Refining a minibinder against a TNase-like domain-containing protein

The target, a TNase-like domain-containing protein from Rhodopseudomonas palustris, offers an exposed strand edge flanked by greasy and charged side chains. A binder must satisfy that edge's backbone hydrogen bonds while fitting the uneven chemistry around it. All structures and outcomes here are computed predictions, and none comes from an assay.

Target sequence: MTNTKFIVGDVVEVANTEINRKSITFKARIYHHLTVEKVTALGSVRFRELRGTWGAERFNLVRRASEPANTDEVKIGRYIIALCRNGKLLPATEPREYSSDVQAHRVAEQMAKKHGGTFVVLKGIGEYVMPEEVKPTYRAL

Starting binder, 91 residues: SQKVRIRIFIYESGDKVYVFVFVELSNGDYVDIFPIPSSEPINKEHLDEVLEFIQKLFEELLEAKDYEEQKKIIEKFKKEFEKFIEKLKNQ

A model of the two together, with the target as the first chain:
């Protein structure tokens, strides 16, 4: 019995492999998240965010379709990477955000190898927002 | 004024923590992002004090009359935050 690696609705990431690093399509997308829209009979995948049909070996699972999309993760569990130099955190104008700890640490390690220096992962712990207001609803009696 | 959101990120190392604040001002079409890192770590026991300091920023931004006043508040906060962090690191 052969099972496909992914199913429709899975969220995957682009693996940091030689094939992807040499790919015109994926070299700029290492660790990017993609949502599986279709799976072929042989297990190849198509995505909402990207054209084409791709071999599943290019990707690793981030979240199964059977798991609900976690809106709280989007708001709170986000991660950023910053350069730490001489014990000081250096500013970034608009650091890229990552949706998982594992993803962020992998990218930070890649940055350190590529550019040198120490890159640290910061975890989103909370936010200040106005509560979402529920608009008044008219009720006829 | 623009809709205000402040997001707070930390990096923990031992008993110290670095704080990175993002102020987001949006008008429904665009989001302007103002990053405010702490350059110095603090003892993580003081994190609640830092959060209270940031809450005051949020309240000031909500009361601002327009986007230009919001930007001035943010620039003032950057300077005040650095001084506040320096105060805490010596405790």
């Amino acid at each position: 019995m052969t099972n496909t690696k992914f199913i429709v609705g899975d969220v995957v990431e682009v693996a940091n492999t030689e094939i992807n690093r040499k790919s015109i399509t994926f070299k700029a997308r290492i660790y990017h998240h993609l949502t599986v829209e279709k799976v072929t009979a042989l297990g190849s995948v198509r995505f909402r965010e990207l054209r084409g049909t791709w071999g599943a070996e290019r990707f690793n699972l981030v979240r199964r379709a059977s798991e609900p999309a976690n809106t709280d993760e989007v708001k709170i569990g986000r991660y950023i990477i910053a350069l730490c130099r001489n014990g000081k955190l250096l500013p970034a104008t608009e650091p890229r955000e990552y949706s998982s700890d594992v993803q962020a640490h992998r990218v930070a390690e890649q940055m350190a190898k590529k550019h040198g220096g120490t890159f640290v992962v910061l975890k989103g712990i909370g936010e200040y927002v106005m509560p979402e207001e529920v608009k008044p609803t008219y009720r006829a009696l | 004024s623009q809709k205000v959101r402040i997001r707070i990120f930390i990096y923990e190392s031992g008993d110290k923590v670095y704080v990175f604040v993002f102020v987001e001002l949006s008008n429904g079409d665009y989001v302007d992002i103002f990053p405010i890192p702490s350059s110095e770590p603090i003892n993580k026991e003081h994190l609640d004090e830092v959060l209270e300091f940031i809450q005051k920023l949020f309240e000031e931004l909500l009361e601002a009359k327009d986007y230009e006043e919001q930007k001035k508040i943010i620039e003032k906060f950057k300077k005040e935050f650095e001084k506040f962090i320096e105060k805490l690191k010596n405790q």

Each step alters the current lead, initially this starting design. Residues belong to the binder unless assigned to the target.

1. Problem: Val4 grazes the target's Tyr128 and Val129, while Ile10 pairs backbones with its Lys123 and rests on its Ile125. Do alanine in place of Val4 and valine in place of Ile10 strengthen predicted binding? Solution: No, it roughly matches the lead, which stays. Val10 keeps both contacts, so the missing methyl seems dispensable.

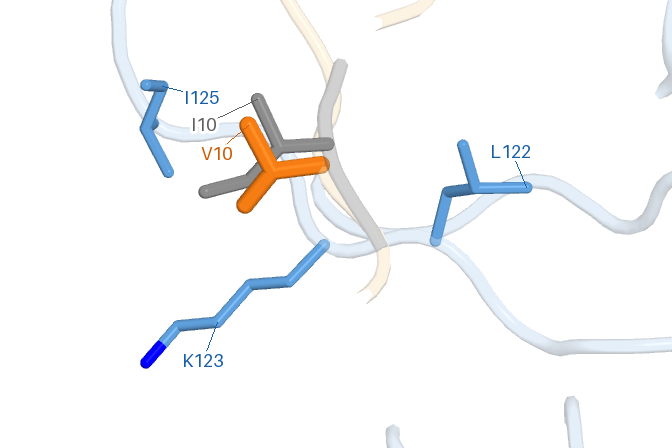
Valine in place of Ile10 near the target's Lys123 and Ile125, with the old side chain gray, the new orange and target residues blue. In every panel, a dashed line is a polar contact in that particular model; only those that persist from model to model count as bonds in the text.

2. Problem: Arg5 forms a salt bridge with the target's Glu127, and helix residue Leu51 has a backbone hydrogen bond to its Tyr128. Classify leucine in place of Arg5 with valine in place of Leu51: enhancing, neutral or detrimental? Solution: Neutral in prediction, and neither is kept. Val51 retains the bond, and Leu5 lies against the target's Glu127 and Val129, perhaps offsetting the lost bridge.

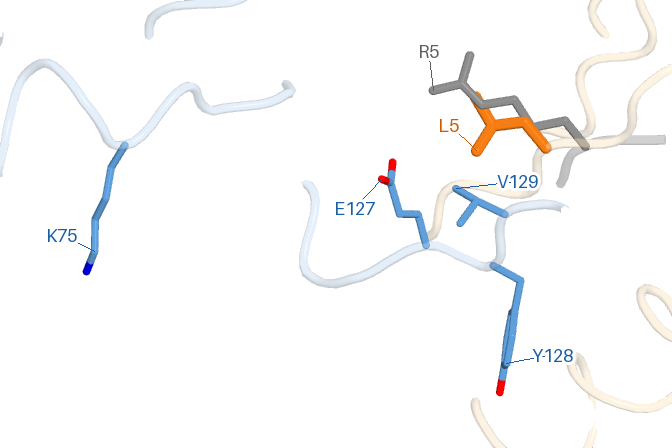
Leucine in place of Arg5 beside the target's Glu127 and Val129.

3. Problem: Phe9, on the first strand, covers the target's Arg78 to Ile80 and Leu122 to Gly124; Leu51 and Gln55 meet its Tyr128. Would glutamine in place of Phe9, alanine in place of Leu51 and aspartate in place of Gln55 alter binding? Solution: Yes, predicted binding is far weaker. The binder shifts, Gln9 only skims the surface and Asp55 loses contact. A polar amide probably suits this largely greasy patch poorly.

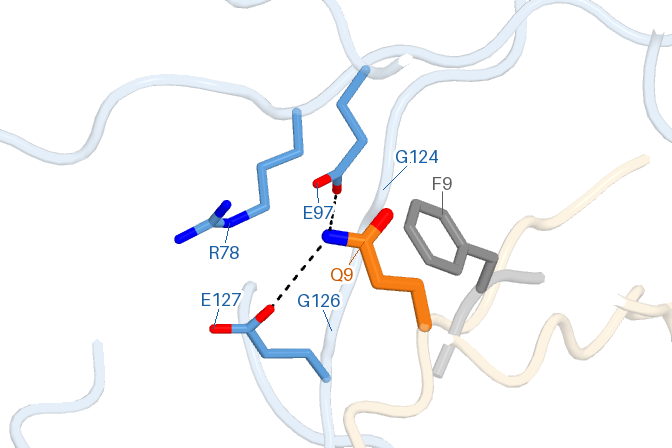
Glutamine in place of Phe9 near the target's Arg78, Glu97 and Gly124.

4. Problem: Lys16 has no steady target contact, and Pro37 rests on the target's Pro91. Should glutamate in place of Lys16 and glycine in place of Pro37 advance? Solution: Optional; predicted binding seems unaffected, and the lead stays. Neither new residue holds a contact, suggesting that the proline pairing is expendable.

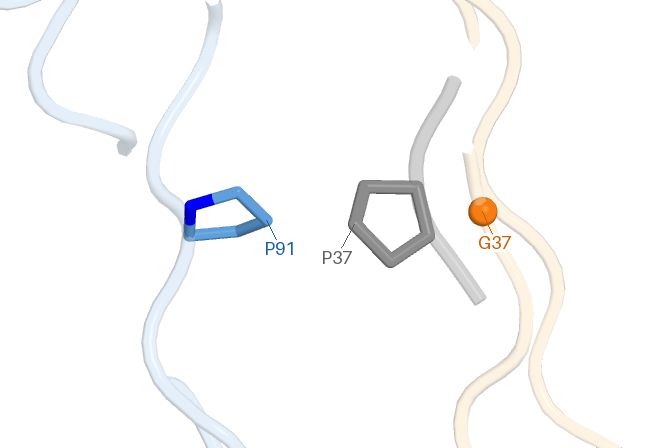
Glycine in place of Pro37 beside the target's Pro91.

5. Problem: Phe9 spans its patch, and helix residue Ile54 leans on the target's Tyr128. Evaluate methionine in place of Phe9 with valine in place of Ile54. Solution: Predicted affinity decreases. Val54 keeps its contact, while Met9 loses the target's Arg78. A flexible chain may fill the patch less well than a ring.

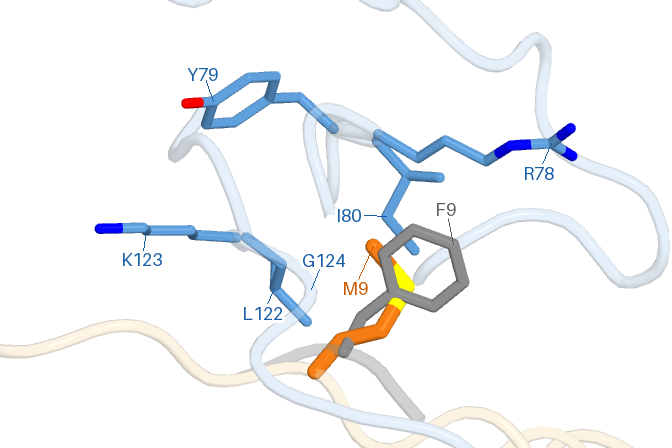
Methionine in place of Phe9 among the target's Arg78, Ile80 and Leu122.

6. Problem: Phe20, on the second strand, touches the target's Ile80 and Leu122; Ile54 touches its Tyr128. Do valine in place of Phe20 and leucine in place of Ile54 strengthen binding? Solution: Yes, stronger binding is predicted, and both enter the lead. Val20 keeps only the target's Leu122, and Leu54 just brushes its Tyr128. These reduced contacts do not explain the gain, though relief of crowding might.

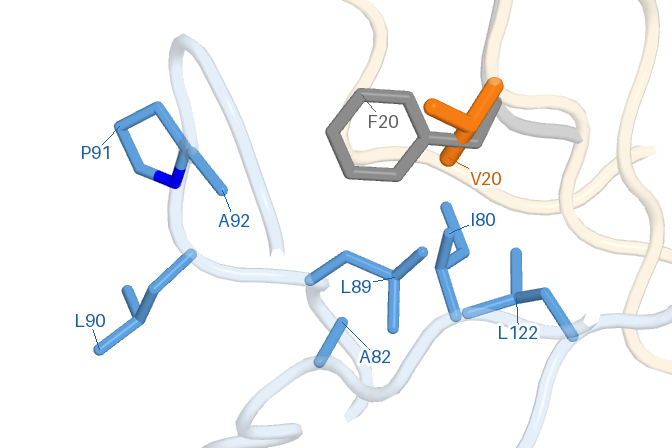
Valine in place of Phe20 near the target's Ile80, Pro91 and Leu122.

7. Problem: Phe9 still reaches the target's Arg78, and helix residue Phe58 covers its Tyr128 to Met130 and Pro136. Classify leucine in place of Phe9 with isoleucine in place of Phe58. Solution: Detrimental, by prediction. Leu9 loses the target's Arg78, and Ile58 its Val129 and Pro136. Greasiness alone may not substitute for broad rings.

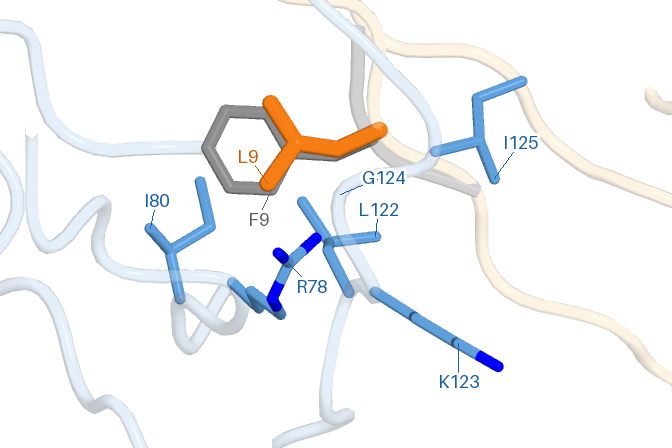
Leucine in place of Phe9 near the target's Arg78, Ile80 and Leu122.

8. Problem: Phe9 lies over the target's Ile80 and Leu122, and third-strand Pro35 meets its Thr93. Would glycine in place of Phe9 and lysine in place of Pro35 alter binding? Solution: Yes, modelled binding is far weaker. Both new residues make only glancing contact, and the binder slips, with Ile6 pairing to the target's Met130 instead of Tyr128. Losing the ring plausibly unseats the strand.

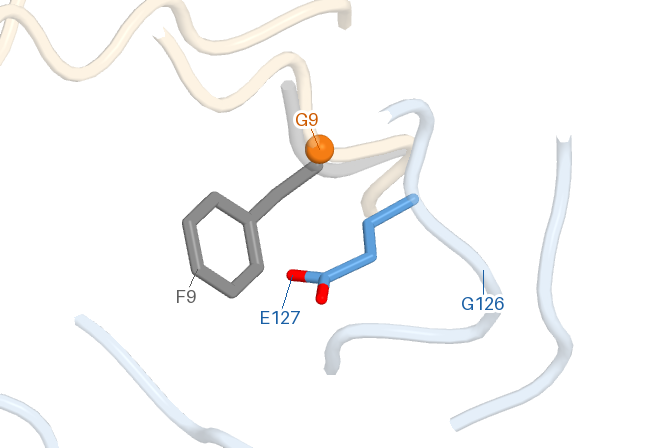
Glycine in place of Phe9 near the target's Gly126 and Glu127.

9. Problem: Second-strand Phe22 touches the target's Ile80 and Pro95, and loop residue Pro41 grazes its Gly87. Should isoleucine in place of Phe22 and glutamine in place of Pro41 advance? Solution: No, they seem to undermine predicted binding. Ile22 no longer reaches the target's Pro95, a natural partner for an aromatic ring. Gln41 loses contact and may loosen the loop.

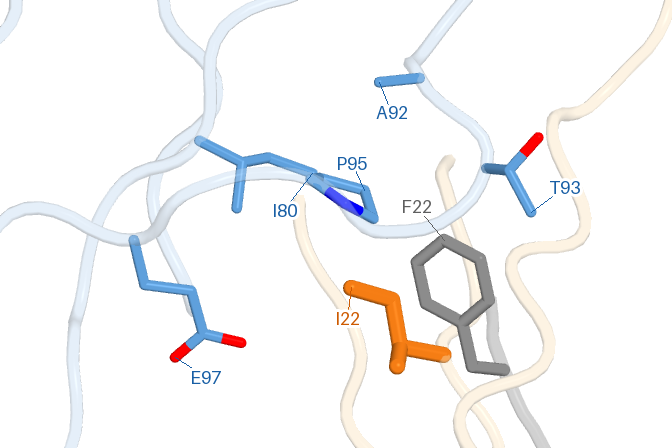
Isoleucine in place of Phe22 near the target's Ile80 and Pro95.

10. Problem: Phe22 bridges the target's Ile80 and Pro95, while Val31 has no steady target contact. Evaluate tyrosine in place of Phe22 with tyrosine in place of Val31. Solution: Predicted affinity increases, and both join the lead. Tyr22 keeps those contacts, adds the target's Thr93 and hydrogen-bonds to its Ala92 backbone. The hydroxyl is a likely contributor, though the binder's Tyr31, still out of contact, could help indirectly.

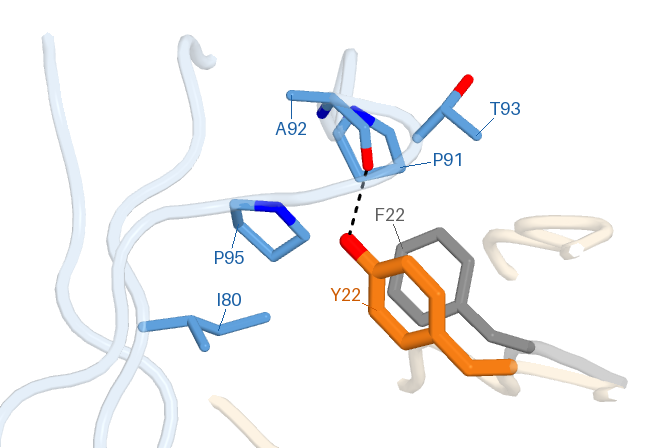
Tyrosine in place of Phe22 beside the target's Ala92, Thr93 and Pro95.

11. Problem: Loop residues Glu40 and Pro41 now lack steady target contacts. Do isoleucine in place of Glu40 and leucine in place of Pro41 strengthen binding? Solution: No, predicted binding weakens. Neither engages the target, so contacts offer no explanation; the loop may need proline's stiffness.

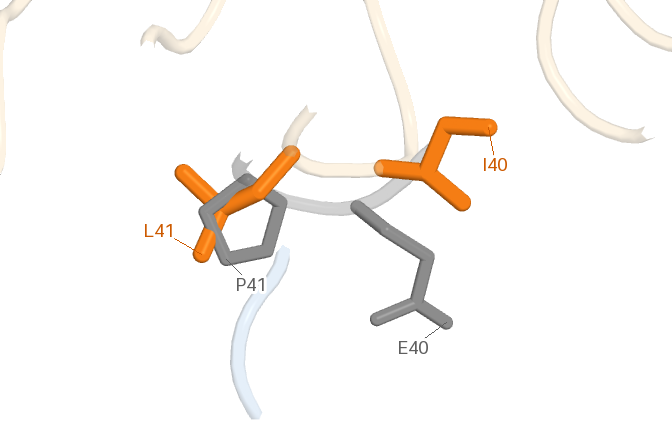
Isoleucine in place of Glu40 and leucine in place of Pro41, with no target residue near enough to draw.

12. Problem: Gln2 grazes the target's Met130, Arg7 forms a salt bridge with its Glu97, and Ser38 has no steady partner. Classify methionine in place of Gln2, serine in place of Arg7 and asparagine in place of Ser38 together. Solution: Enhancing, by prediction, and all three are carried forward. Met2 and Asn38 hold no contacts. Ser7 hydrogen-bonds to the target's Arg78, and Tyr11 gains a hydrogen bond to its Glu13. A small neutral residue may suit the positive Arg78 better than another arginine.

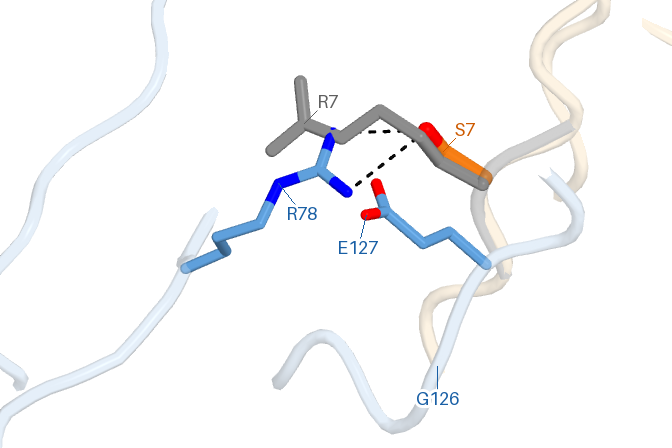
Serine in place of Arg7 near the target's Arg78 and Glu127.

13. Problem: Third-strand Ile33 rests on the target's Glu94, and Phe58 on its Tyr128 and Val129. Would asparagine in place of Ile33 and arginine in place of Phe58 alter binding? Solution: Yes, weaker binding is expected. Asn33 hydrogen-bonds to the target's Thr93 backbone, but Arg58 trades its Val129 for Met130, and bonds to its Glu13 disappear. Charge probably fits poorly where the ring sat.

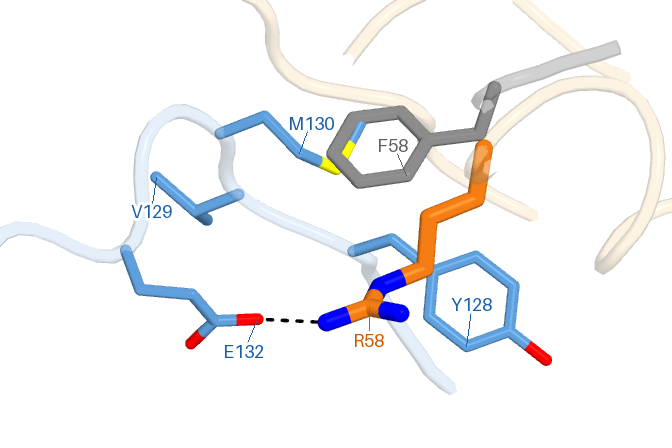
Arginine in place of Phe58 beside the target's Tyr128, Val129 and Met130.

14. Problem: Ile8 pairs with the target's strand and touches its Ile125 and Tyr128; Gly14 grazes its Asn60, and Leu62 meets its Met130. Should threonine in place of Ile8, alanine in place of Gly14 and glutamate in place of Leu62 advance? Solution: No, predicted binding suffers. Thr8 keeps the pairing but loses the target's Tyr128, Ala14 loses contact, and Glu62 brings charge against its Met130. Reduced hydrophobic cover is a plausible cause.

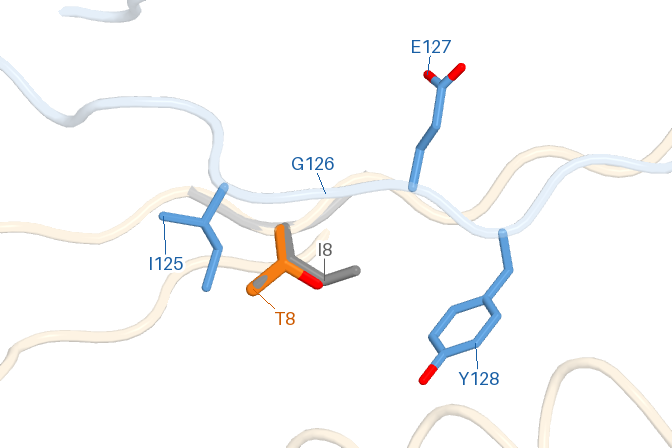
Threonine in place of Ile8 near the target's Ile125 and Tyr128.

15. Problem: Val4 brushes the target's Tyr128 and Val129, and the Leu51 backbone bonds to that tyrosine. Evaluate glutamate in place of Val4 with methionine in place of Leu51. Solution: Computed affinity decreases, even though Met51 keeps the bond and adds packing there. Glu4 may be unwelcome beside nonpolar residues, but the contacts leave the cause unclear.

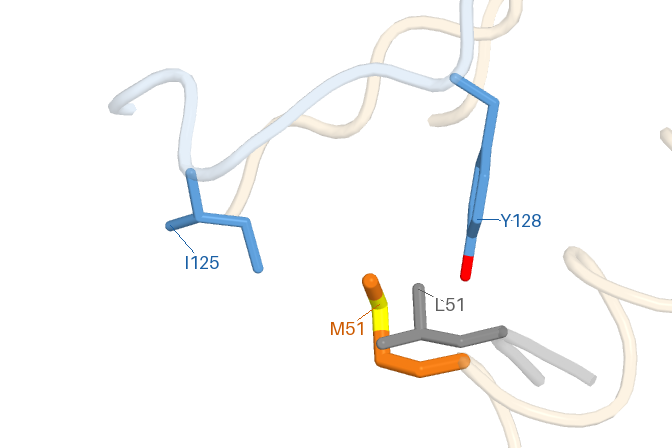
Methionine in place of Leu51 near the target's Ile125 and Tyr128.

16. Problem: Phe58 and Leu62 together cover the target's Tyr128 to Met130. Do lysine in place of Phe58 and asparagine in place of Leu62 strengthen binding? Solution: No, modelled binding weakens. Both touch the target's Met130, but Lys58 loses its Val129. This stretch seems to prefer nonpolar partners.

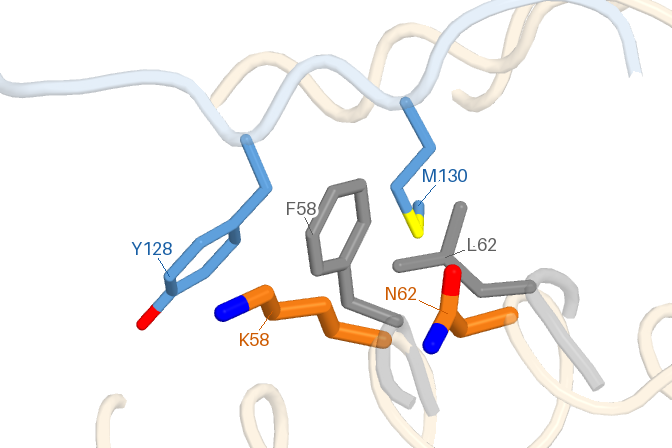
Lysine in place of Phe58 and asparagine in place of Leu62 by the target's Tyr128 and Met130.

17. Problem: Glu24 has no steady target contact, and Leu54 skims the target's Tyr128. Classify alanine in place of Glu24 with tyrosine in place of Leu54. Solution: Strongly detrimental, by prediction. Local contacts scarcely change, yet Tyr11 and Ser13 lose their bonds to the target's Glu13. The bulky tyrosine may disturb the binder's own packing.

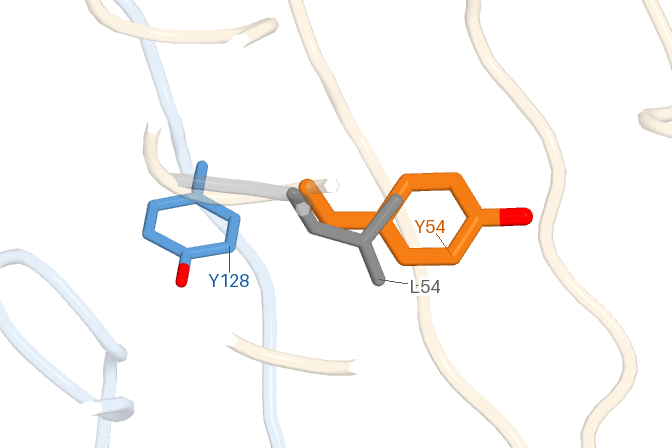
Tyrosine in place of Leu54 near the target's Tyr128.

18. Problem: Phe9 fills its patch, Tyr22 engages the target's Ala92 and Pro95, and Ser39 touches its Lys88. Would leucine in place of Phe9, glutamine in place of Tyr22 and alanine in place of Ser39 alter binding? Solution: Yes, far weaker binding is predicted. Leu9 keeps the same neighbors and Ala39 pairs backbones with the target's Leu89, but Gln22 loses the hydrogen bond and firm packing. Removing two rings probably outweighs the new pairing.

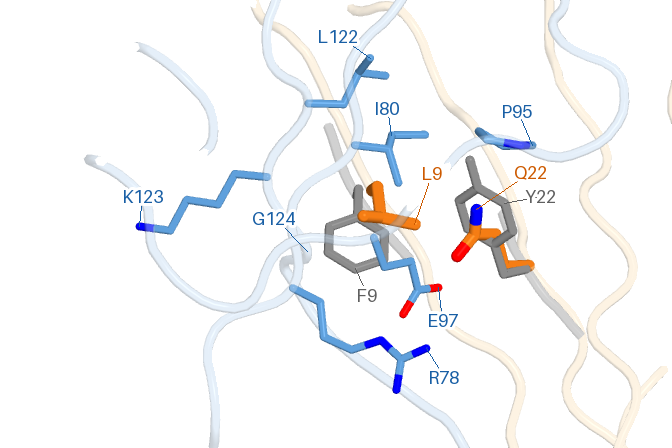
Leucine in place of Phe9 and glutamine in place of Tyr22 near the target's Ile80, Pro95 and Leu122.

19. Problem: Ile6 pairs with and leans on the target's Tyr128, while Tyr22 holds its Ala92 and Pro95. Should phenylalanine in place of Ile6 and serine in place of Tyr22 advance? Solution: No, predicted binding falls sharply. Phe6 preserves its contacts, whereas Ser22 loses the hydrogen bond and hardly reaches the target's Pro95. A hydroxyl apparently needs the ring to position it.

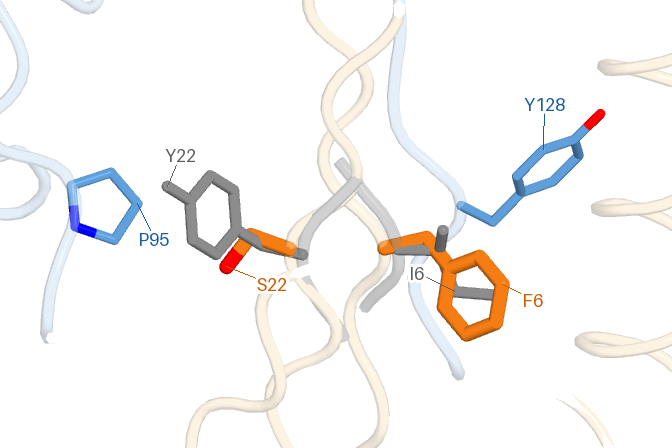
Phenylalanine in place of Ile6 and serine in place of Tyr22 near the target's Tyr128 and Pro95.

The best design is the lead from step 12, carrying Met2, Ser7, Val20, Tyr22, Tyr31, Asn38 and Leu54. It is predicted to bind far better than the start, with a confidently modelled interface.

Final binder: SMKVRISIFIYESGDKVYVVVYVELSNGDYYDIFPIPNSEPINKEHLDEVLEFLQKLFEELLEAKDYEEQKKIIEKFKKEFEKFIEKLKNQ

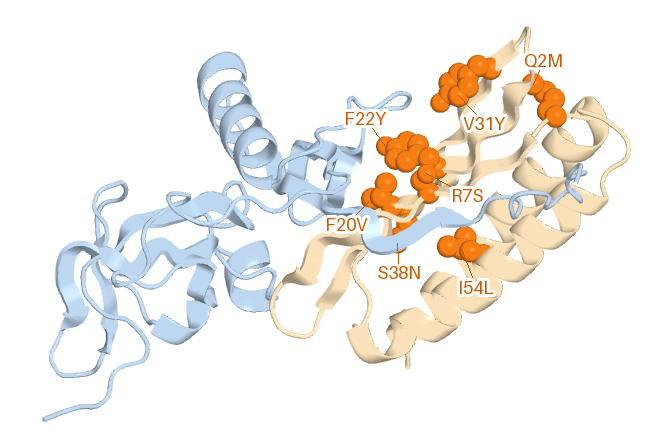
The final complex, with the target pale blue, the binder pale orange and side chains differing from the start as orange spheres.

Because replacements came in groups, each position's role remains an inference. The predictions favor a strand whose residues 6, 8 and 10 pair with the target's edge from Lys123 to Tyr128, with Phe9 spread over its Ile80 and Leu122. They favor Tyr22 against the target's Pro95 and Ala92 backbone, and nonpolar Ile8, Phe58 and Leu62 around its Tyr128 to Met130. Serine at 7, valine at 20 and leucine at 54 accompany predicted gains, while Tyr11 and Ser13 supply hydrogen bonds to the target's Glu13. The predictions disfavor removing the rings at 9, 22 or 58, putting polar groups on the greasy patches, adding bulk at 54 and replacing Pro41.